Q: What are the two sequences?

A: The target, a CopG family ribbon-helix-helix protein from Dokdonella soli, or possibly one domain of it: MSTVNDETKTDRLTLRLPSHDLERLRELARRRQMDVAALGREAIRAFLDGTDPQAGQDRLTTELRGVIREHADRVIERHEQTTHALIAALRRKFSTYSKTWRAIRA

The starting design, a 76-residue minibinder: SRREALRRAHDDFMRAGDEYFREVDRNGPASPAASQRLLDAALRALRDLRRAGAPPEEIDQIEDFIEALRKVMRAS

In silico complex, binder last:
Amino acid sequence: MSTVNDETKTDRLTLRLPSHDLERLRELARRRQMDVAALGREAIRAFLDGTDPQAGQDRLTTELRGVIREHADRVIERHEQTTHALIAALRRKFSTYSKTWRAIRA
Amino acid sequence: SRREALRRAHDDFMRAGDEYFREVDRNGPASPAASQRLLDAALRALRDLRRAGAPPEEIDQIEDFIEALRKVMRAS
């Protein structure tokens, strides 16, 4: 109950399918290496988008923008971590050089 | 003398490094100007070490530092 799904409003739909159709759906999900329920949701989404092409286009655009934003955020976070690590390494090299130089002077 | 020239190059490089890391401590990434000053001091130290016939180990150390600094500057 207290999962990511709590933040996304969902309702349940239960369907009964002819056994042959269910078998075909399971085989397709296995081929695509995805959960049967996920494939079903994708298929329903594709049908809904097909019956309203403008809504389908708008949804795709929104999803793409979200993916790009998440990727950009992750790149920025990794860049900041990388920059901090590079600066820390630079400081260590500077300290090592200083110690080496002093040893040579002696 | 060679010893005095090396000492001066080392002191100049250390001064630039101290200024650079003081900025890092104060502001996060150092300014482009502080980065360039440190790079220039490192390059002068490398040149003077090479001219003085410094051991390969010393040359490698400062070359490694310069490469690391260039990585930081590209990331910034």

Q: Where do they meet?

A: The binder's first and third helices lie against a helical stretch of the target from H79 to R105. Every residue mentioned from 79 upward is the target's, and all lower numbers are the binder's. The structures here are computed, and each statement about binding is a prediction drawn from them, not a measurement.

Q: The first round is M14W/D25Q, both in helix 1. M14 rests against F94 and S98, and D25 forms a salt bridge with R91. What happens?

A: Predicted binding is about the same, so the starting design remains the running best. W14 lies against F94 and K99, while Q25 only grazes R91. New contacts around I104 may offset the lost salt bridge.

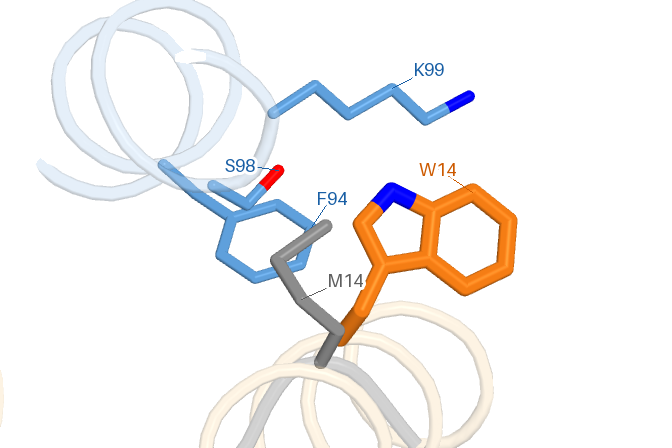
M14W beside the target's F94, S98 and K99, with the old side chain gray, the new one orange and target residues blue. Each close-up shows one of several predicted models, with close polar atoms joined by dashes; the text goes by what most predictions agree on, which may be fewer bonds.

Q: What about K71A/A75M, at the end of helix 3? K71 leans on L86, and A75 makes a backbone hydrogen bond to H79.

A: Predicted binding is stronger, and this becomes the running best. A71 hardly reaches L86, but M75 keeps the hydrogen bond and settles against H79, T82 and L86. The long, flexible methionine probably covers surface that alanine leaves bare, though neither change is tested alone.

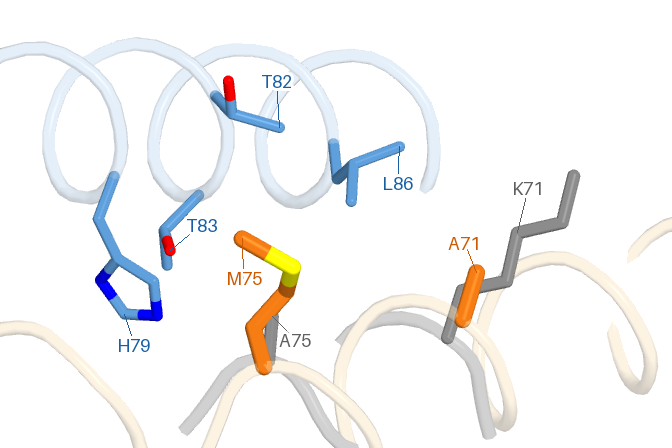
K71A/A75M with the target's H79, T82, T83 and L86.

Q: And D18E, where the helix 1 aspartate only brushes F94?

A: The prediction holds level, and D18 stays. Glutamate is just as marginal, so its extra length seems to buy nothing.

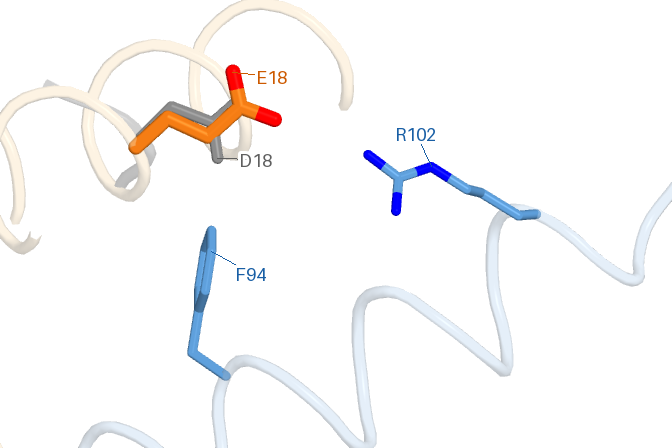
D18E near the target's F94 and R102.

Q: Next is F13N/M75Q. F13, in helix 1, sits against F94 and Y97, and M75 covers H79, T82 and L86.

A: The pair is predicted to diminish binding and is dropped. N13 hydrogen-bonds to Y97 but gives up the aromatic packing, and Q75 loses T82. Both substitute a polar amide for a nonpolar group, so either could be responsible.

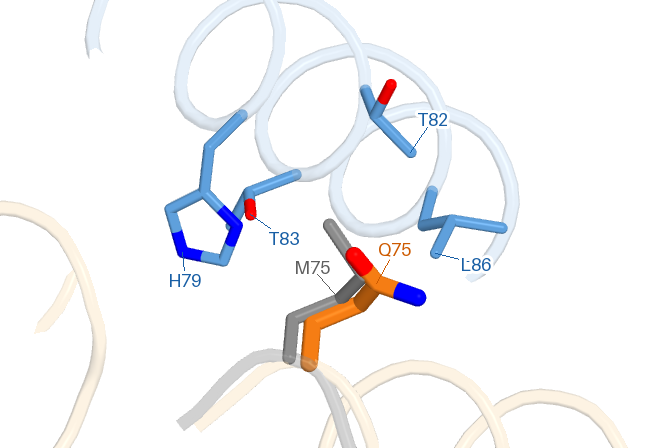
M75Q with the target's H79, T82, T83 and L86.

Q: F21, in helix 1, nestles among L90, R91 and F94. How does F21Q fare?

A: Predicted binding is far weaker, and F21 stays. No reliable bound arrangement emerges, so new contacts cannot be described. Glutamine probably cannot replace a ring that buries leucine, phenylalanine and the hydrocarbon stem of arginine together.

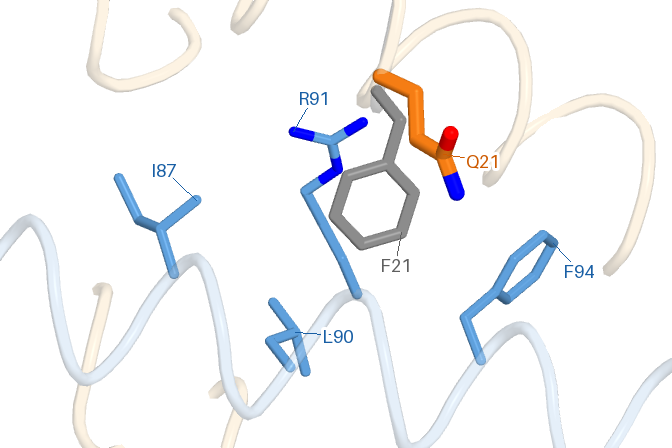
F21Q with the target's I87, L90, R91 and F94.

Q: And F21L, at that same spot among L90, R91 and F94?

A: It is predicted to diminish binding, though less severely, and is set aside. L21 touches R91 and F94 but misses L90, and nearby V24 loses I87. Being hydrophobic is apparently not enough; the ring's breadth seems to matter too.

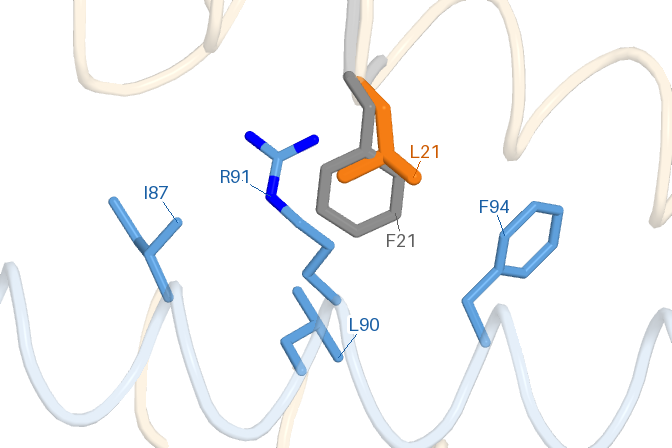
F21L with the target's I87, L90, R91 and F94.

Q: What of L49F/F65K? L49, in helix 2, skims Y97, while F65, in helix 3, lies against L90, K93 and F94.

A: There is little change in predicted binding, and neither is kept. F49 reaches W101 and I104. K65 runs along K93, F94 and Y97 and hydrogen-bonds to the K93 backbone. Position 65 may not need a ring, although F49 could be masking a loss.

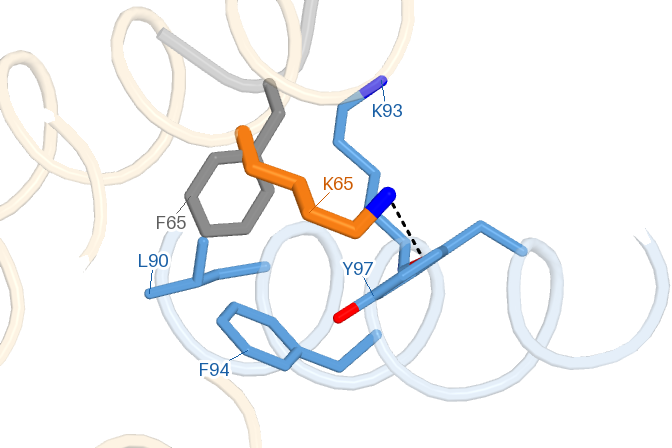
F65K with the target's L90, K93, F94 and Y97.

Q: Then V24I/P29W. V24 touches I87 from helix 1, and the loop residue P29 just grazes it.

A: Predicted binding is essentially unchanged, as is the running best. I24 makes the same contact as valine, and W29 finds no lasting partner. The added bulk apparently covers little more of the target.

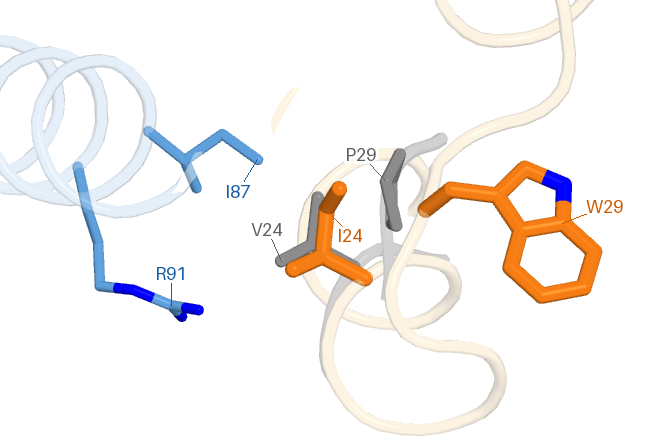
V24I/P29W near the target's I87 and R91.

Q: How about F21L/D64K? F21 has its contacts with L90, R91 and F94, and D64, in helix 3, is at the fringe of K93.

A: This is predicted to diminish binding sharply, and it is discarded. The complex cannot be modelled with confidence. Since F21L alone is milder, D64K seems to add to the cost, perhaps by placing a positive charge near K93.

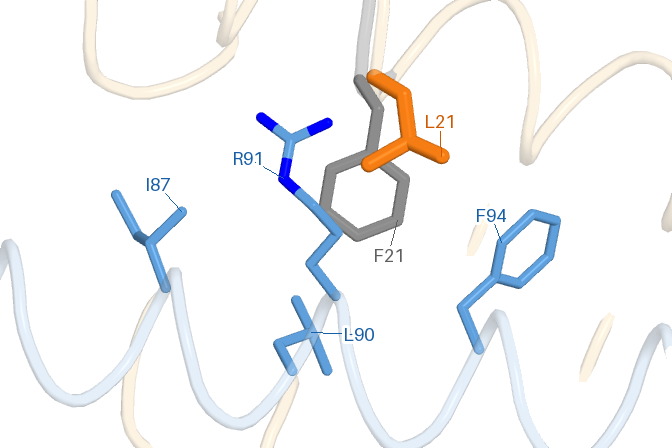
F21L with the target's I87, L90, R91 and F94, the variant overlaid on the earlier design's pose.

Q: What does F65N do, replacing the ring that meets L90, K93 and F94?

A: It is predicted to boost binding and joins the running best. N65 stays against K93 and hydrogen-bonds to the F94 backbone. Elsewhere, D11 picks up W101 and R105, while H10 loses its hydrogen bond to W101. A compact side chain that bonds to the backbone may let the helices seat better. Lysine also finds the backbone earlier, with no net gain, but it is longer and comes with another change.

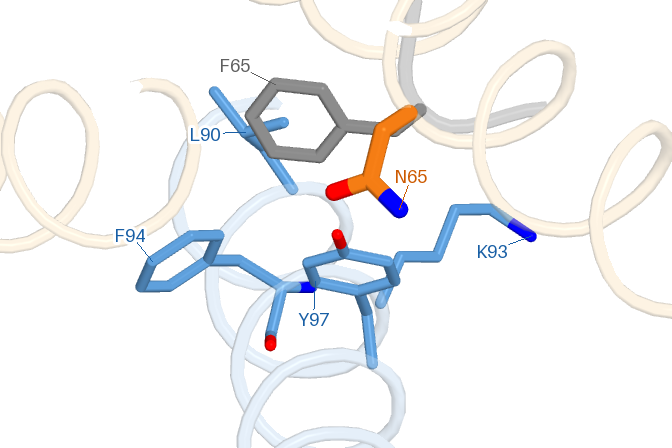
F65N with the target's L90, K93, F94 and Y97.

Q: Now Q61G/M75Q, both in helix 3. Q61 rests on Y97, and M75 on H79, T82 and L86.

A: Predicted binding stays about level, so both are left behind. G61 nearly loses Y97, while Q75 hydrogen-bonds to H79 and lies against T82, T83 and L86. Length may count for more than nonpolar character at 75, which points toward F13N as the cause of the earlier decline.

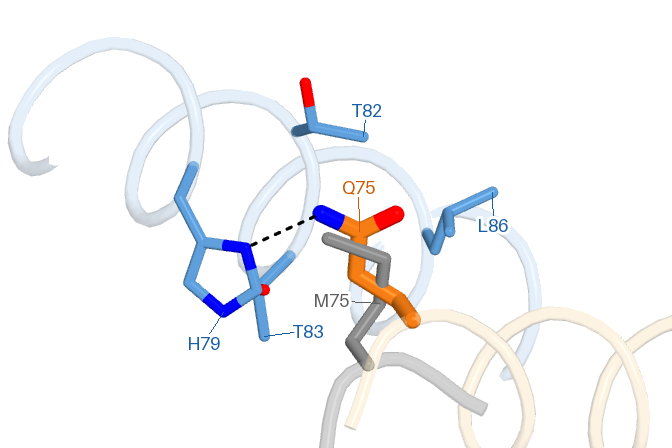
M75Q with the target's H79, T82, T83 and L86.

Q: D11, in helix 1, now has a hydrogen bond to W101 and a salt bridge with R105. What about D11E?

A: The prediction hardly moves, and D11 remains. E11 keeps the salt bridge without the hydrogen bond, suggesting that bond contributes little.

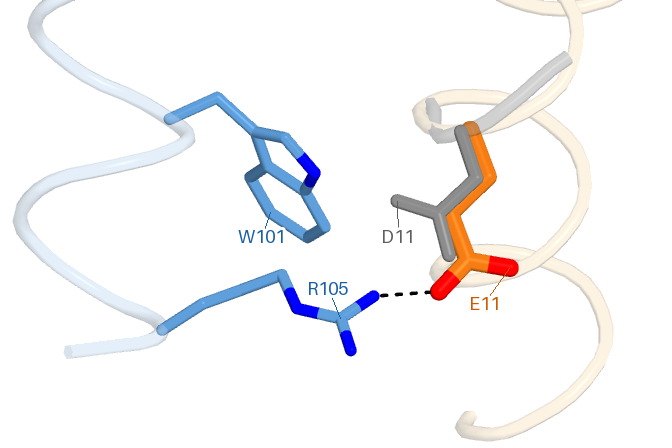
D11E with the target's W101 and R105.

Q: And A68L, where the helix 3 alanine meets L90 and K93?

A: Predicted binding is much the same, so alanine stays. L68 adds A89, and D64 forms a salt bridge with K93, but V72 loses L90 and P29 loses I87. The gains and losses may cancel.

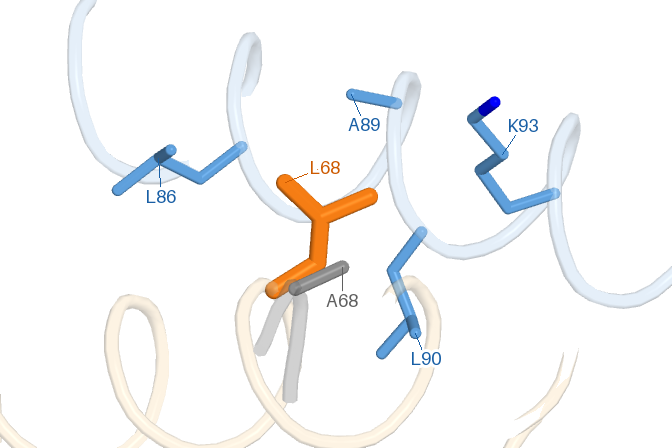
A68L with the target's L86, A89, L90 and K93.

Q: What about D11E/D18F? D11 bonds with W101 and R105, and D18 at this stage pairs with R102.

A: No real shift in binding is predicted, and the pair is not adopted. Both salt bridges disappear, with E11 only skimming W101 and F18 lying against F94. Either those bridges matter little or the new ring compensates.

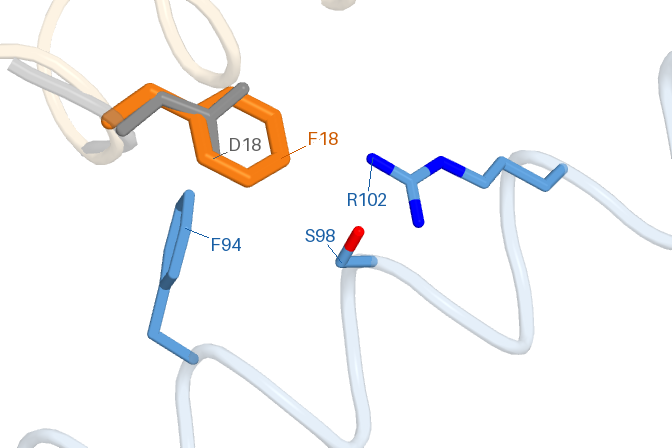
D18F with the target's F94, S98 and R102.

Q: Next, H10F/D25W, in helix 1. H10 sits against Y97 and W101 and hydrogen-bonds to Y97, while D25 pairs with R91.

A: Predicted binding is much weaker, and both are rejected. No trustworthy pose is found. Phenylalanine cannot make histidine's hydrogen bond, and tryptophan puts bulk where a charge was. The earlier tolerance of D25Q suggests that losing the salt bridge is not the whole explanation.

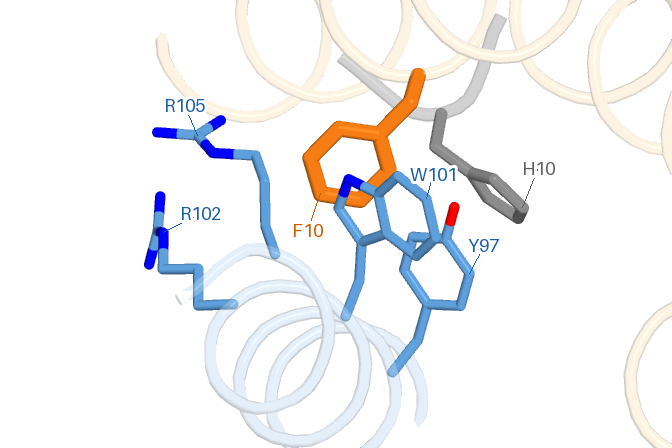
H10F with the target's Y97, W101, R102 and R105, the variant overlaid on the earlier design's pose.

Q: And Y20H/V24Q, in the same helix? Y20 leans on L90, and V24 is now at the edge of I87 and R91.

A: The running best stands, because predicted binding is far weaker. The binder has no dependable placement. Making both positions more polar plausibly undermines the cover over I87 and L90, though their shares are unknown.

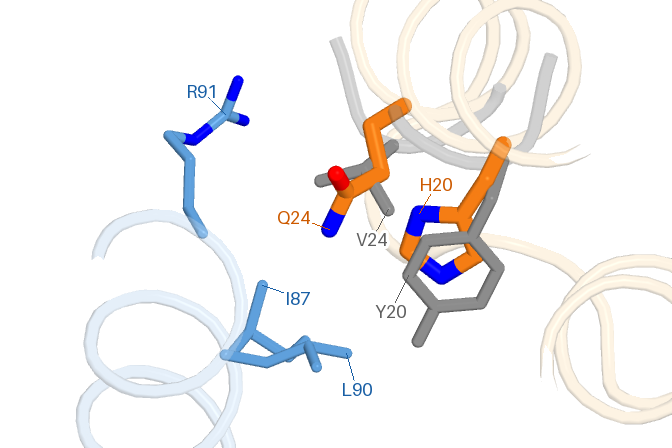
Y20H/V24Q with the target's I87, L90 and R91, the variant overlaid on the earlier design's pose.

Q: What of L6A/P29A? L6, in helix 1, currently has no consistent partner, and P29 touches I87.

A: Together they are predicted to boost binding, giving a new running best. A6 only brushes W101, and A29 makes no lasting contact, so their own contacts do not explain it. H10 regains its hydrogen bond to W101, M14 returns to F94 and V24 to I87, while D11 lets go of W101 and R105. Helix 1 may be settling differently.

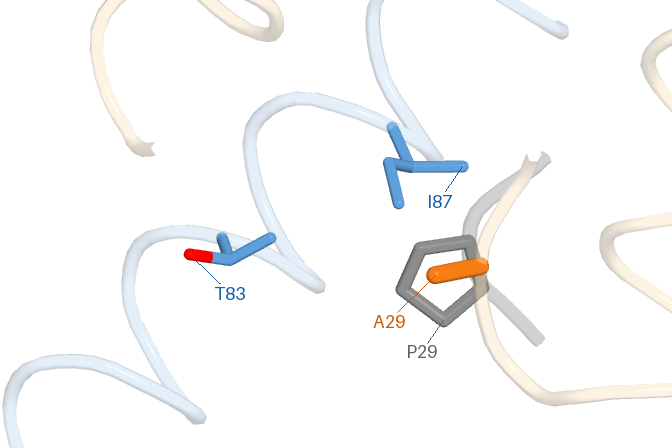
P29A near the target's T83 and I87.

Q: How does F13E/M75T fare? F13 lies against F94 and Y97, and M75 against H79, T82 and L86.

A: A large drop in binding is predicted, so neither carries forward. E13 still touches both rings and hydrogen-bonds to Y97, but burying a charge there is probably costly. T75 hydrogen-bonds to H79 and T83 yet loses methionine's packing. P55 and E58 also lose their hold on the region from W101 to R105.

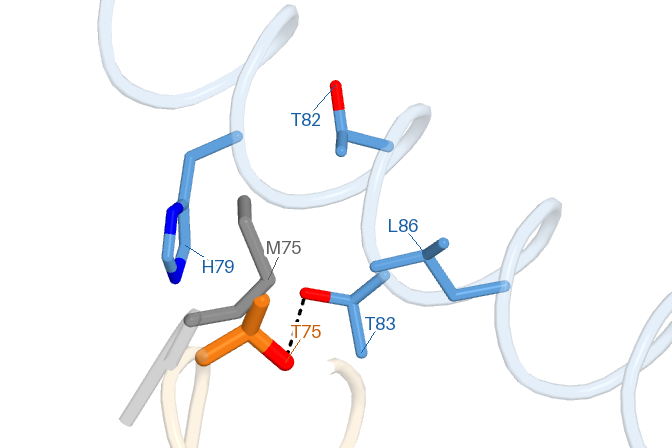
M75T with the target's H79, T82, T83 and L86.

Q: And H10V/N65F? H10 packs against and hydrogen-bonds to both Y97 and W101, while N65 bonds to the backbone of K93 and F94.

A: Predicted binding is weaker, and the running best holds. V10 retains only its packing against W101, and F65 returns to L90, K93 and F94 without the backbone bonds. Reversing the favorable F65N likely contributes, and the lost histidine bonds may as well.

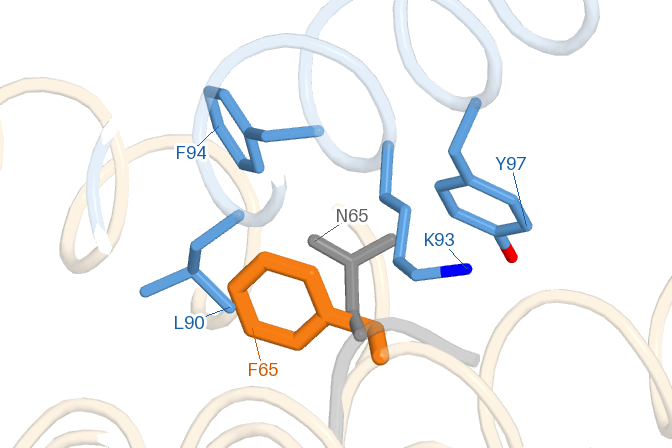
N65F with the target's L90, K93, F94 and Y97.

Q: Which design comes out best overall?

A: The one carrying L6A/P29A/F65N/K71A/A75M. Its predicted binding is far stronger than the starting design's, and its interface is modelled with confidence.

Its sequence: SRREAARRAHDDFMRAGDEYFREVDRNGAASPAASQRLLDAALRALRDLRRAGAPPEEIDQIEDNIEALRAVMRMS

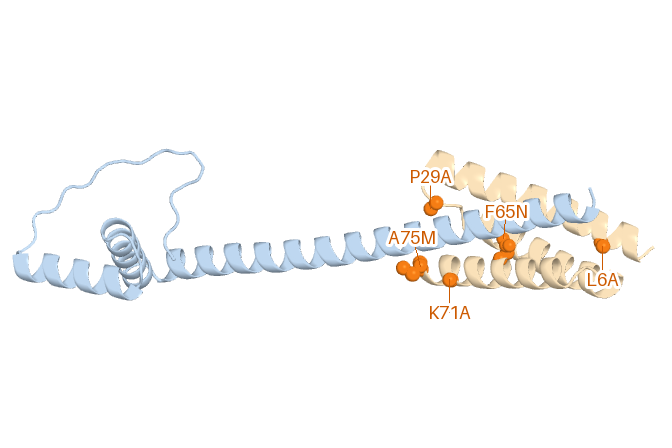
The final complex, with the target pale blue, the binder pale orange and side chains that differ from the start as orange spheres.

Q: So what does this target want from a binder?

A: The predictions favor nonpolar cover along the target's I87, L90, F94 and Y97. The clearest case is the ring of F21, which neither leucine nor glutamine replaces. F13, Y20 and V24 also look worth keeping, though that evidence comes from paired changes.

They favor particular polar groups beside that strip: asparagine at 65 for the backbone of K93 and F94, and probably histidine at 10 for Y97 and W101. At 75, a long side chain such as methionine suits H79, T82 and L86, with alanine alongside at 71. Alanines at 6 and 29 are favored together, apparently for indirect reasons.

Extra bulk at 24, 29 or 68 brings no predicted gain, and the salt bridges from 11, 18 and 25 seem negotiable. The predictions argue against shrinking F21, putting polar groups at 13, 21 or both 20 and 24, and probably against a short side chain at 75 or a positive charge at 64.